Redesigning a minibinder against a bacterial 4-hydroxybenzoyl-CoA thioesterase

The target is 4-hydroxybenzoyl-CoA thioesterase from bacteria, an enzyme that releases 4-hydroxybenzoate from coenzyme A. The site poses a mixed chemical problem. One helix presents aromatic and aliphatic side chains that call for a greasy partner. Beside it runs a strand whose backbone can pair with a strand from the binder, and around both lie loops carrying charged and polar groups. A binder must cover the first, pair with the second and satisfy the third at once. Every structure and every outcome below is a structure prediction model's opinion of the interface, not a laboratory measurement.

Target sequence: MTVLTLAETSPARPRFAKQMRVPFSACDPAGIVFFAQYYVMFQNLVDDWVTEGLGIAYGDLLGPRRVGLPTVRFETDFRAISTMGDLITLGLEVEQLGNKSLTLQLMVHGPNGVRVEARQVIVCTNLDTHRSMAFPTDLRDAIETFMATPTESA

Starting binder, 65 residues: MSKEELFRKQLDAAKKVSDKYRKNGGGPNVTLVLESSAENDFDDDDYDDFDFFDIWDFLQALAEQ

Folding the sequences together gives this model.
């Protein structure tokens, strides 16, 4: 849906995004998101991205194909709090695709601006040998196609 | 640095981030870096005998604090 940007100076919209409401279960007793819950949100976003954004059954990768996408580094900037009931947008962009590694830019936006920004490095891994491996061709092609897709086409 | 030492160090850093996030509401110095202990090589590298950073184990450890 390329219909409208919110404003002429609005930040670029991420290619893959999911909206969610902050649930009570993600919050401390004061109603503030416990910061570690952002990692759960990001892991779910990446799962959704592989499944919906790349069109690859993630269960097939992990199960019969024995291909894992474990994290080797996660850098996270916690810019602002989120509170119970907030409507937030989780976004994902590919920063870099290597032969065996993938760097993602992840973000959480609220109505009033950025809440969290992160960079995640994933290494494609053979789950039987526990060694790094090159991305399977279908997965690599899907990621490259995602990277080539203009953001306005969403 | 051993895997156990790195994990503990990252837990300590996470506690500091938690305090800053709750008290200050986020900001330019509220940053957490989590990483695997297996770094002899990387960058399309062979990760032989490495231990992945297991975000799930880390999150469980934080929940038990």
């Amino acid at each position: 849906m390329t219909v409208l940007t919110l404003a002429e100076t609005s930040p670029a919209r991420p290619r893959f995004a999911k909206q969610m409401r902050v649930p009570f279960s993600a919050c401390d007793p004061a109603g503030i998101v416990f910061f570690a819950q952002y990692y759960v949100m990001f892991q779910n976003l990446v799962d959704d991205w592989v499944t919906e954004g790349l069109g690859i059954a993630y269960g097939d990768l992990l199960g019969p194909r024995r291909v894992g996408l474990p994290t080797v580094r996660f850098e996270t900037d916690f810019r602002a709090i989120s509170t119970m009931g907030d409507l937030i947008t989780l976004g994902l962009e590919v920063e870099q695709l290597g032969n065996k590694s993938l760097t993602l830019q992840l973000m959480v936006h609220g109505p009033n601006g950025v809440r969290v920004e992160a960079r995640q490095v994933i290494v494609c891994t053979n789950l039987d040998t526990h060694r790094s491996m090159a991305f399977p061709t279908d997965l690599r092609d899907a990621i490259e196609t995602f990277m080539a897709t203009p953001t306005e086409s969403a | 640095m051993s895997k156990e030492e790195l994990f503990r160090k990252q837990l300590d850093a996470a506690k500091k981030v938690s305090d800053k996030y709750r008290k200050n509401g986020g900001g330019p110095n509220v940053t957490l870096v989590l990483e695997s202990s297996a770094e002899n090589d990387f960058d399309d590298d062979d990760y032989d005998d490495f231990d992945f950073f297991d975000i799930w184990d880390f999150l469980q450890a934080l929940a038990e604090q």

In the starting pose, binder strand 30–35 paired with target strand 72–78. The binder's first helix lay against the target's Phe35 and Phe78, and its second helix against the target's Phe34, Phe35, Ala36, Tyr39 and Gln43. At the edges, binder Arg22 formed a salt bridge with the target's Asp28, and binder Glu35 formed one with the target's Arg73.

1. The first candidate carried p.Leu34Pro, in the middle of the binder's strand. Leu34 lay against the target's Tyr39 and shared a backbone hydrogen bond with Phe74. With p.Leu34Pro in place, the binder was predicted to underperform the best design so far by a wide margin, so the starting design stood. The model found no reliable placement, leaving no new contacts to read. Proline lacks the backbone N–H that strands use in pairing, which probably hurt here.

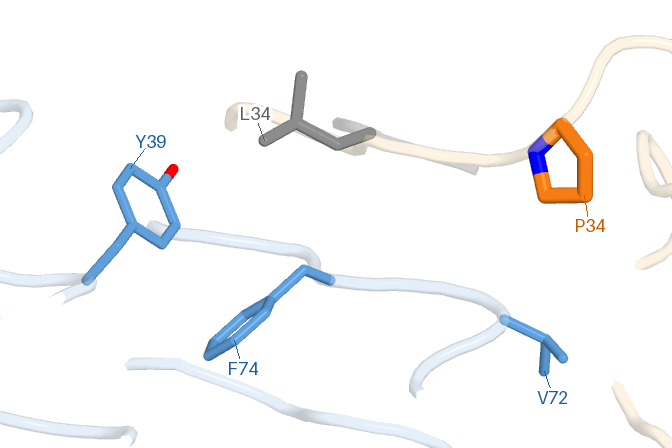
Close-up of p.Leu34Pro laid onto the earlier design's pose, with the old side chain gray, the new one orange and the target's Tyr39, Val72 and Phe74 blue. The close-ups each come from a single predicted structure, whose polar contacts are dashed; the discussion ignores those that don't recur across predictions.

2. The next candidate carried p.Tyr21Phe, on the binder's first helix. Tyr21 touched the target's Phe35, Tyr38, Phe78, Ala80 and Ile81, and its side chain hydrogen-bonded to Tyr38 and to the backbone of Ala80 and Ser82. The p.Tyr21Phe mutation was predicted to compromise affinity for the target, and it was not kept. Phe21 still met Phe35, Phe78 and Ile81, but without the hydroxyl all three hydrogen bonds were gone, a likely cause of the loss.

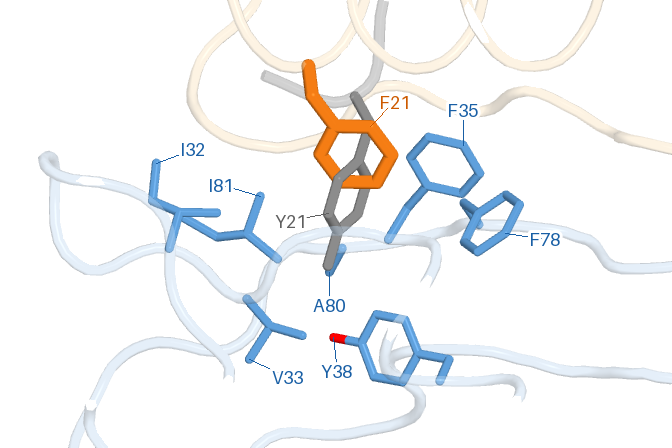
Close-up of p.Tyr21Phe with target residues including Phe35, Tyr38, Phe78 and Ala80.

3. This candidate carried p.Gly26Glu, in the loop before the binder's strand. Gly26 made only slight contact with the target's Phe78, Arg79 and Ala80. The short version for p.Gly26Glu: likely worse binding, by the model's estimate, and the best design so far was unchanged. Glu26 gained only faint contact with Arg79, Ala80 and Ile81, while neighboring Gly27 lost its backbone hydrogen bonds to Phe78 and Arg79. A side chain may simply be too bulky at this spot.

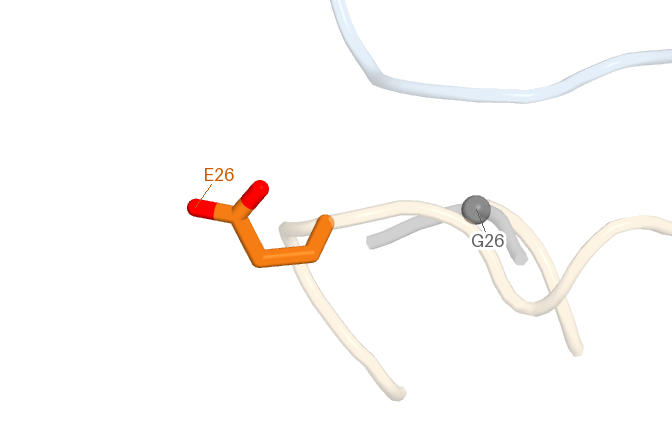
Close-up of p.Gly26Glu, the old binder laid onto the new pose, with no target residue close enough to be drawn.

4. Here the replacement was p.Leu59Ile, on the binder's second helix, where Leu59 rested on the target's Ala36 and Tyr39. With p.Leu59Ile in place, the binder was predicted to match the best design so far, which was retained. Ile59 kept Tyr39 but not Ala36. Binder Asp44 lost its contacts with Asn99 and Lys100, while binder Phe42 gained Val121. Leucine and isoleucine are equally greasy and alike in size, which fits the small effect.

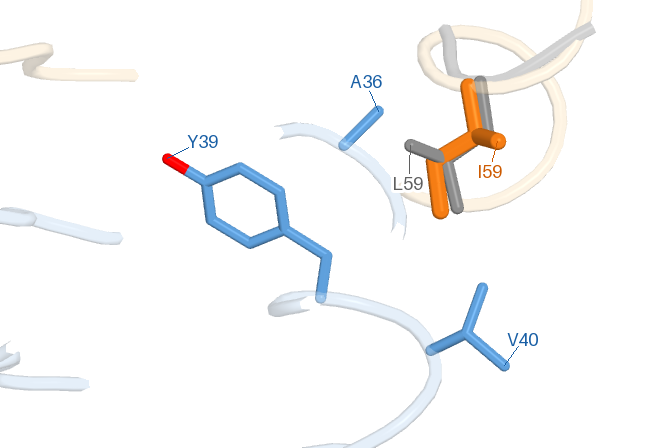
Close-up of p.Leu59Ile with the target's Ala36, Tyr39 and Val40.

5. The candidate carried p.Gly26Tyr, again replacing the loop glycine that only grazed the target's Phe78, Arg79 and Ala80. The p.Gly26Tyr mutation was predicted to compromise affinity for the target, and the starting design remained the reference. Tyr26 did settle against Ala80, but Gly27 again lost its two backbone hydrogen bonds and binder Val30 lost its contact with Phe78. As with glutamate, size is the likeliest objection.

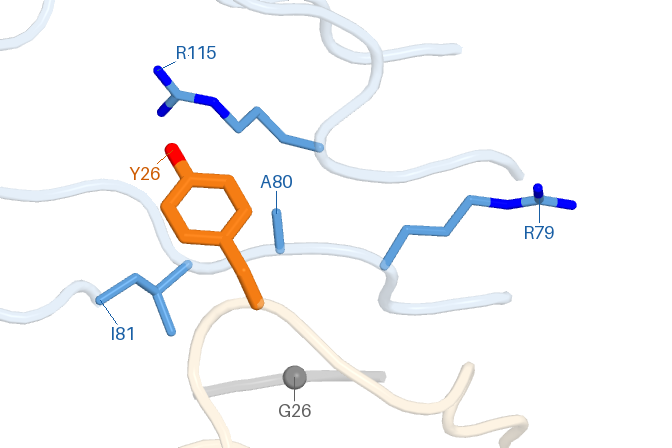
Close-up of p.Gly26Tyr, the old binder laid onto the new pose, with the target's Arg79, Ala80, Ile81 and Arg115.

6. This candidate carried p.Asp46Tyr, in the long loop between the binder's strand and second helix. Asp46 had no lasting contact with the target. The short version for p.Asp46Tyr: likely no change, as modelled, and it was not carried forward. Tyr46 only brushed Ser132. The Arg22–Asp28 salt bridge disappeared from the pose, as did the packing of binder Asp44 against Asn99. The new ring probably found too little surface to matter.

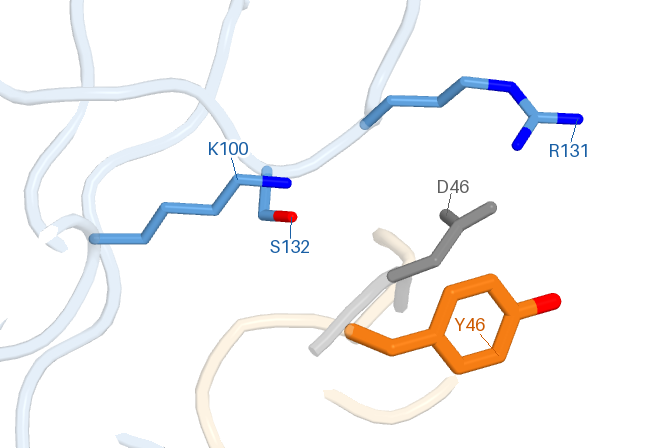
Close-up of p.Asp46Tyr with the target's Lys100, Arg131 and Ser132.

7. The replacement was p.Tyr21Trp, at the helix position whose tyrosine touched the target's Phe35, Tyr38, Phe78, Ala80 and Ile81 and made three side-chain hydrogen bonds. With p.Tyr21Trp in place, the binder was predicted to underperform the best design so far, which still stood. Trp21 covered Phe78, Arg79, Ala80 and Ile81, but Tyr21's hydrogen bonds were lost and binder Val30 no longer touched Phe78. In this setting, the larger aromatic surface apparently did not repay those losses.

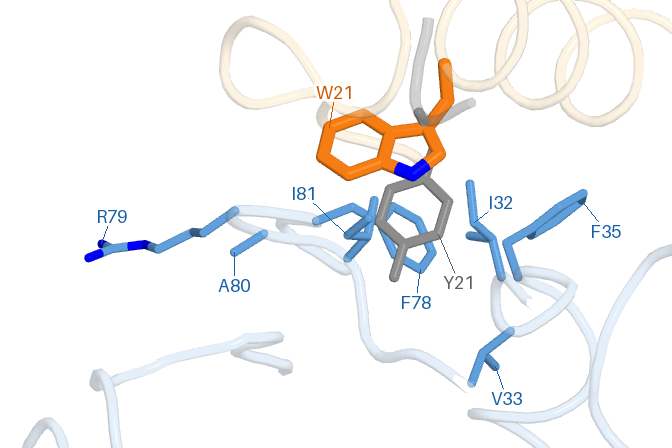
Close-up of p.Tyr21Trp with target residues including Phe35, Phe78, Arg79 and Ala80.

8. This candidate carried p.Leu32Gln, in the binder's strand. Leu32 shared a backbone hydrogen bond with the target's Thr76. The p.Leu32Gln mutation was predicted to compromise affinity for the target severely, and it was dropped. No dependable pose emerged, so its contacts cannot be compared. A polar amide is probably a poor exchange for a greasy side chain so near the target's aromatic residues.

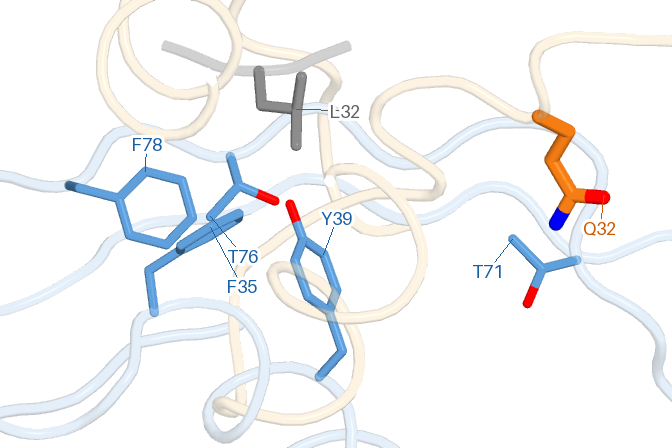
Close-up of p.Leu32Gln laid onto the earlier design's pose, with the target's Phe35, Tyr39, Thr71, Thr76 and Phe78.

9. The candidate carried p.Gly26Phe+p.Phe50Leu, both in binder loops. Gly26 grazed the target's Phe78, Arg79 and Ala80, and Phe50 lightly met Thr125 and Ser132. The short version for p.Gly26Phe+p.Phe50Leu: likely worse binding, on the model's reading, so neither replacement was kept. Phe26 made only weak contact with Arg79 and Ala80, and Leu50 none that lasted. Gly27's backbone bonds were lost again, though binder Asp54 and Ile55 gained hydrogen bonds to Thr71. Bulk at position 26 may be to blame, but the share due to Leu50 is unknown.

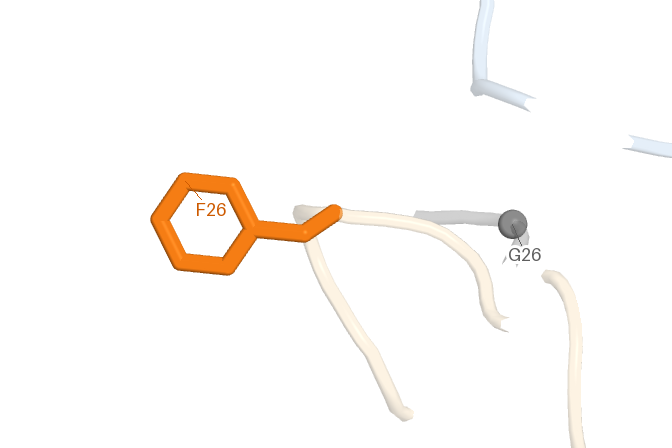
Close-up of p.Gly26Phe, the old binder laid onto the new pose, with no target residue close enough to be drawn.

10. Two first-helix replacements came together, p.Ala14Lys+p.Tyr21Phe. Ala14 sat against the target's Phe35, and Tyr21 made the contacts and hydrogen bonds already described. With p.Ala14Lys+p.Tyr21Phe in place, the binder was predicted to underperform the best design so far by a wide margin, and the starting design stayed. Lys14 held no lasting contact, and Phe21 kept only Phe35 and Phe78. Because p.Tyr21Phe alone cost less, the charged lysine probably added to the damage.

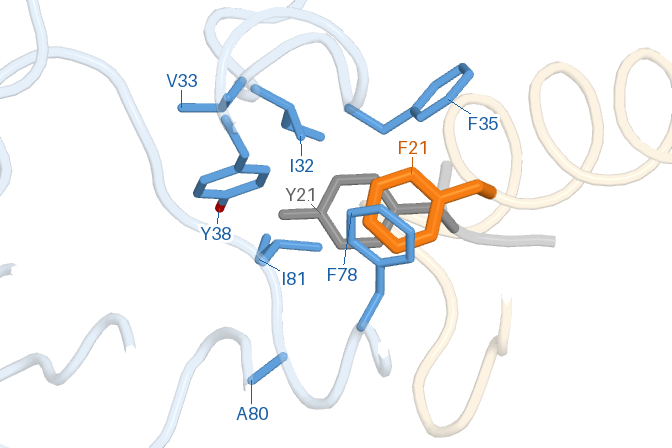
Close-up of p.Tyr21Phe in this double mutant, with target residues including Phe35, Tyr38, Phe78 and Ala80.

11. The candidate carried p.Ala14Ser+p.Leu34Asn. Ala14 lay on the target's Phe35, while Leu34 lay on Tyr39 and bonded through its backbone to Phe74. The p.Ala14Ser+p.Leu34Asn mutation was predicted to compromise affinity for the target severely, leaving the best design so far in place. Again there was no trustworthy pose. Polar asparagine is a poor match for Tyr39's ring and may explain much of this, but the two replacements were not separated.

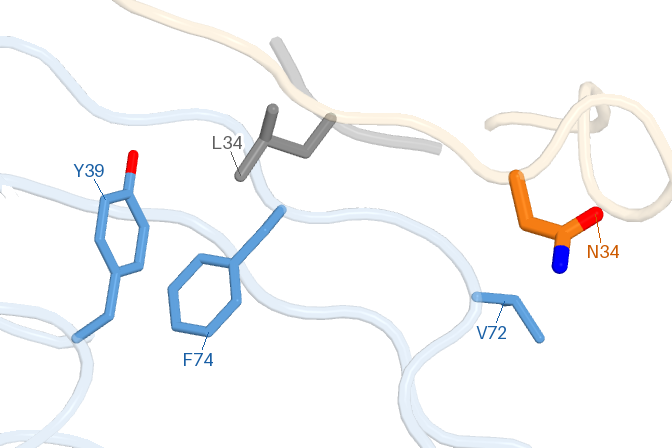
Close-up of p.Leu34Asn laid onto the earlier design's pose, with the target's Tyr39, Val72 and Phe74.

12. Here p.Phe52Met+p.Phe53Leu altered the loop leading into the binder's second helix. Phe52 covered the target's Pro70, Val72 and Thr125, and Phe53 shared a backbone hydrogen bond with Thr71. The short version for p.Phe52Met+p.Phe53Leu: likely no change, according to the model, and the pair was not adopted. Met52 kept only Pro70, but Leu53 retained its bond and added packing against Thr71 and Val72. One greasy contact may have offset the other.

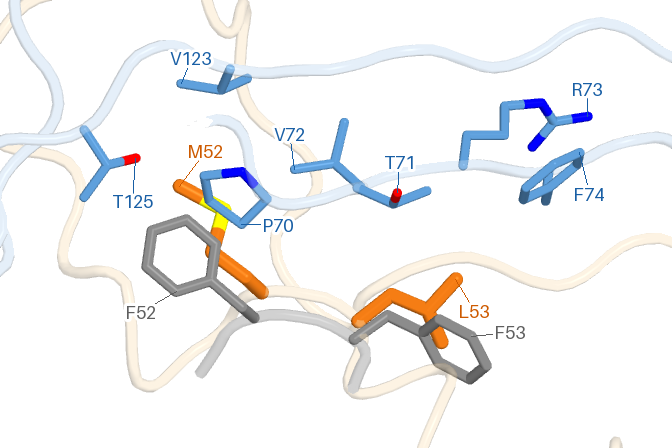
Close-up of p.Phe52Met+p.Phe53Leu with target residues including Pro70, Thr71, Val72 and Thr125.

13. The candidate carried p.Val30Leu, at the start of the binder's strand. Val30 paired through its backbone with the target's Phe78 and also lay against that ring. With p.Val30Leu in place, the binder was predicted to outbind the best design so far, and Leu30 was carried forward. It kept both interactions, while binder Ser36 lost its packing on Val72. The contacts explain little, though a longer greasy side chain may cover Phe78 better.

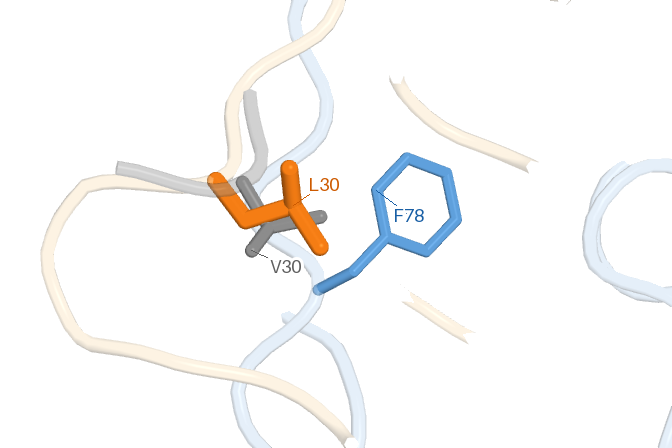
Close-up of p.Val30Leu with the target's Phe78.

14. On the design with Leu30, p.Tyr21Trp was introduced again, replacing the tyrosine and its hydrogen bonds to the target's Tyr38, Ala80 and Ser82. The p.Tyr21Trp mutation was predicted to boost affinity for the target, and Trp21 joined Leu30 in the best design so far. It covered Phe78, Arg79, Ala80 and Ile81, as before, and Gly27's backbone bonds were again lost. This time, however, residue 30 stayed on Phe78, and binder Lys15 gained Phe34 and Phe35. Trp21 thus seems to depend on Leu30, the only difference between the two backgrounds.

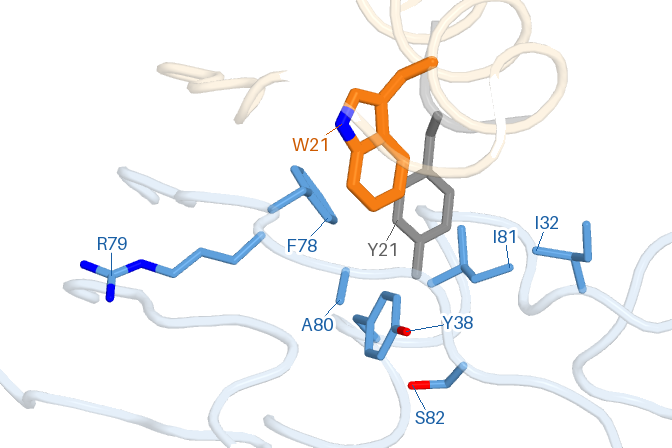
Close-up of p.Tyr21Trp in the Leu30 design, with target residues including Phe78, Arg79, Ala80 and Ile81.

15. This candidate carried p.Thr31Val+p.Ala63Val. Thr31, in the binder's strand, hydrogen-bonded to the target's Asp77. Ala63, on the second helix, touched Ala36 and made a backbone hydrogen bond to Gln37. The short version for p.Thr31Val+p.Ala63Val: likely no change, in the model's view, and neither was kept. Val31 merely lay against Asp77, while Val63 reached Ala36, Gln37 and Val40. Added greasy contact may have balanced the lost hydrogen bonds.

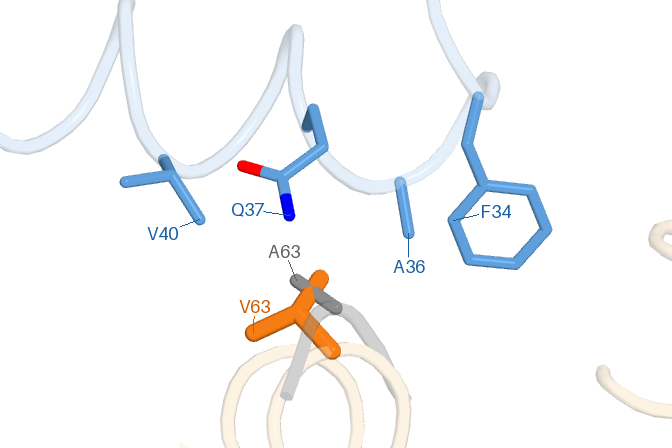
Close-up of p.Ala63Val with the target's Phe34, Ala36, Gln37 and Val40.

16. The candidate carried p.Trp56Met+p.Leu59Ile, both on the binder's second helix. Trp56 covered the target's Tyr39, Val40 and Gln43, and Leu59 covered Tyr39 and Phe74. With p.Trp56Met+p.Leu59Ile in place, the binder was predicted to outbind the best design so far, and both were carried forward. Met56 met Tyr39, Gln43 and Phe74, Ile59 met Ala36 and Tyr39, and binder Leu11 gained Phe35. Slimmer Met56 may let the helix sit better. Ile59 alone had been neutral in the starting design, but the pair was never split here.

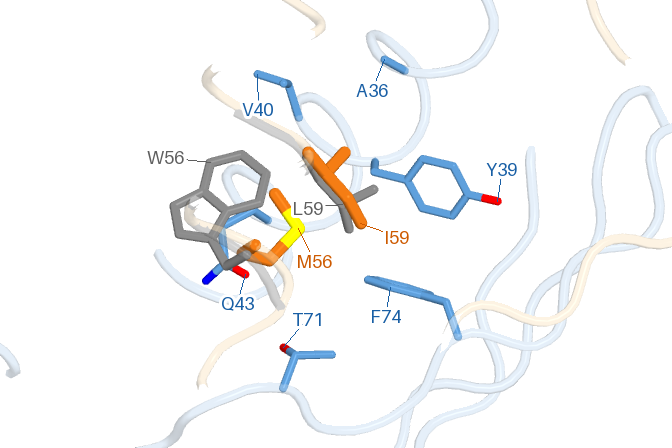
Close-up of p.Trp56Met+p.Leu59Ile with target residues including Ala36, Tyr39, Gln43 and Phe74.

17. The replacement was p.Val33Ala, in the binder's strand, where Val33 had only light contact with the target's Arg73, Phe74 and Glu75. The p.Val33Ala mutation was predicted to compromise affinity for the target severely, and Val33 was retained. Ala33 still grazed Phe74 and Glu75, and binder Tyr47 even gained Val72. The contacts do not explain so large a drop.

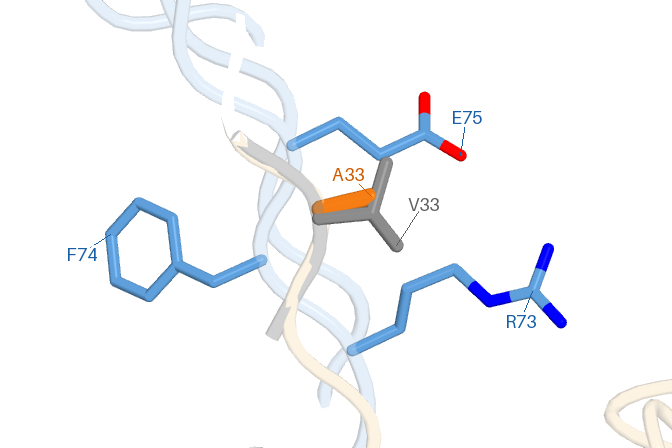
Close-up of p.Val33Ala with the target's Arg73, Phe74 and Glu75.

18. This candidate carried p.Arg22Tyr+p.Val33Ser. Arg22, on the first helix, held its salt bridge with the target's Asp28 and touched Ile32 and Phe34, and Val33 made its usual light contacts. The short version for p.Arg22Tyr+p.Val33Ser: likely worse binding, as computed, so both were left out. Tyr22 reached Ile32, Val33 and Ile81 and hydrogen-bonded to the backbone of Val33, while Ser33 touched the same residues as before. Losing the charge pair with Asp28 may have hurt, but the two effects cannot be separated.

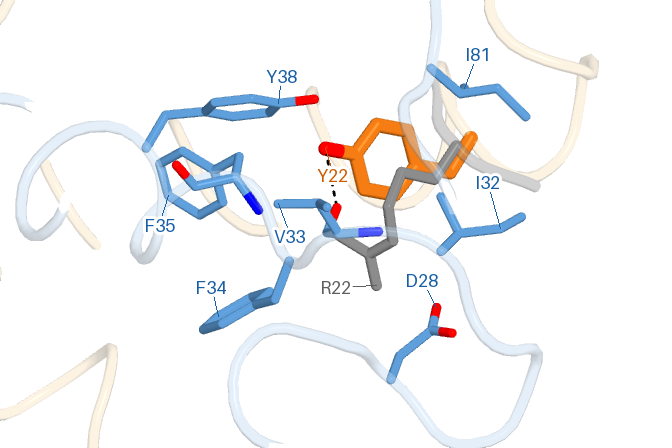
Close-up of p.Arg22Tyr with target residues including Asp28, Ile32, Val33 and Ile81.

19. The candidate carried p.Leu34Val, in the binder's strand, where Leu34 packed against the target's Tyr39 and paired with Phe74. With p.Leu34Val in place, the binder was predicted to underperform the best design so far by a wide margin, and Leu34 stayed. Val34 kept the backbone bond but lost Tyr39, and binder Leu11 and Lys15 lost their contacts with the target's helix. The shorter side chain probably leaves Tyr39 poorly covered.

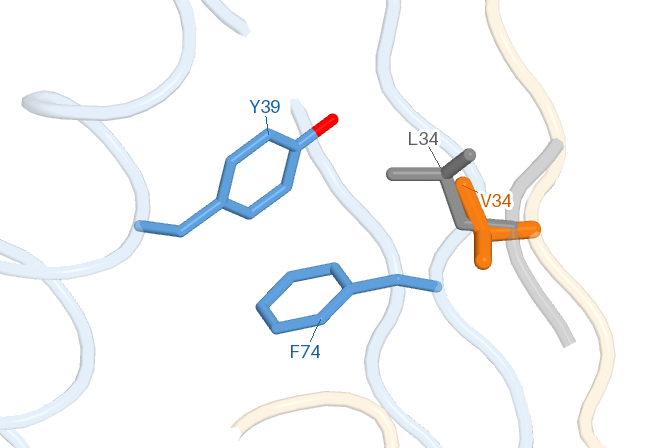
Close-up of p.Leu34Val with the target's Tyr39 and Phe74.

The overall best is therefore the design from candidate 16, which carries p.Tyr21Trp+p.Val30Leu+p.Trp56Met+p.Leu59Ile and is predicted to bind far better than the starting design.

Final binder: MSKEELFRKQLDAAKKVSDKWRKNGGGPNLTLVLESSAENDFDDDDYDDFDFFDIMDFIQALAEQ

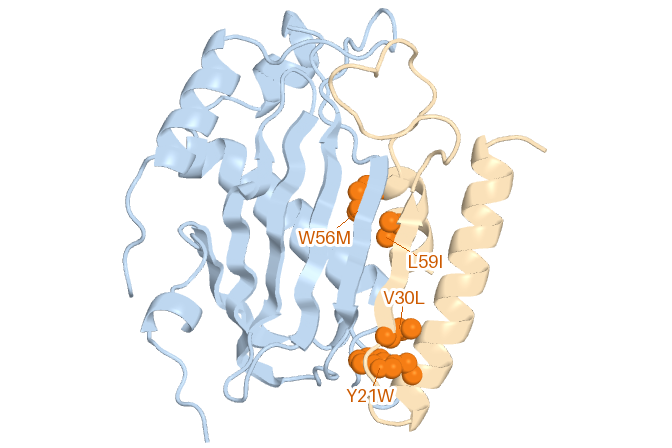
The whole final complex, with the target pale blue, the binder pale orange and the side chains that differ from the start shown as orange spheres.

What this target wants, on these predictions, is a greasy strand flanked by two well-fitted helices. The binder's strand carries the interface. Position 34 favors leucine, which pairs with Phe74 and covers Tyr39; proline and valine each looked much worse there, as did asparagine alongside a second replacement. Position 32 favors leucine over glutamine, and position 33 favors valine over alanine, though the contacts do not say why. At position 30, leucine looked better than valine against Phe78.

On the first helix, position 21 needs a large aromatic side chain chosen together with residue 30: tyrosine was preferred beside Val30, tryptophan beside Leu30. Position 14 faces Phe35 and suits a small, nonpolar residue; lysine probably hurts, while serine remains unresolved. Arg22 is worth keeping for Asp28, with some doubt, since it was replaced only alongside Val33. On the second helix, methionine at 56 with isoleucine at 59 is favored as a pair.

The predictions advise against proline or polar side chains in the strand's greasy positions, against trimming Val33 or Leu34, and against any side chain at Gly26, where all three replacements tried looked worse, one of them in a pair. The loop at positions 46, 52 and 53 appears more tolerant, so changes there promise less.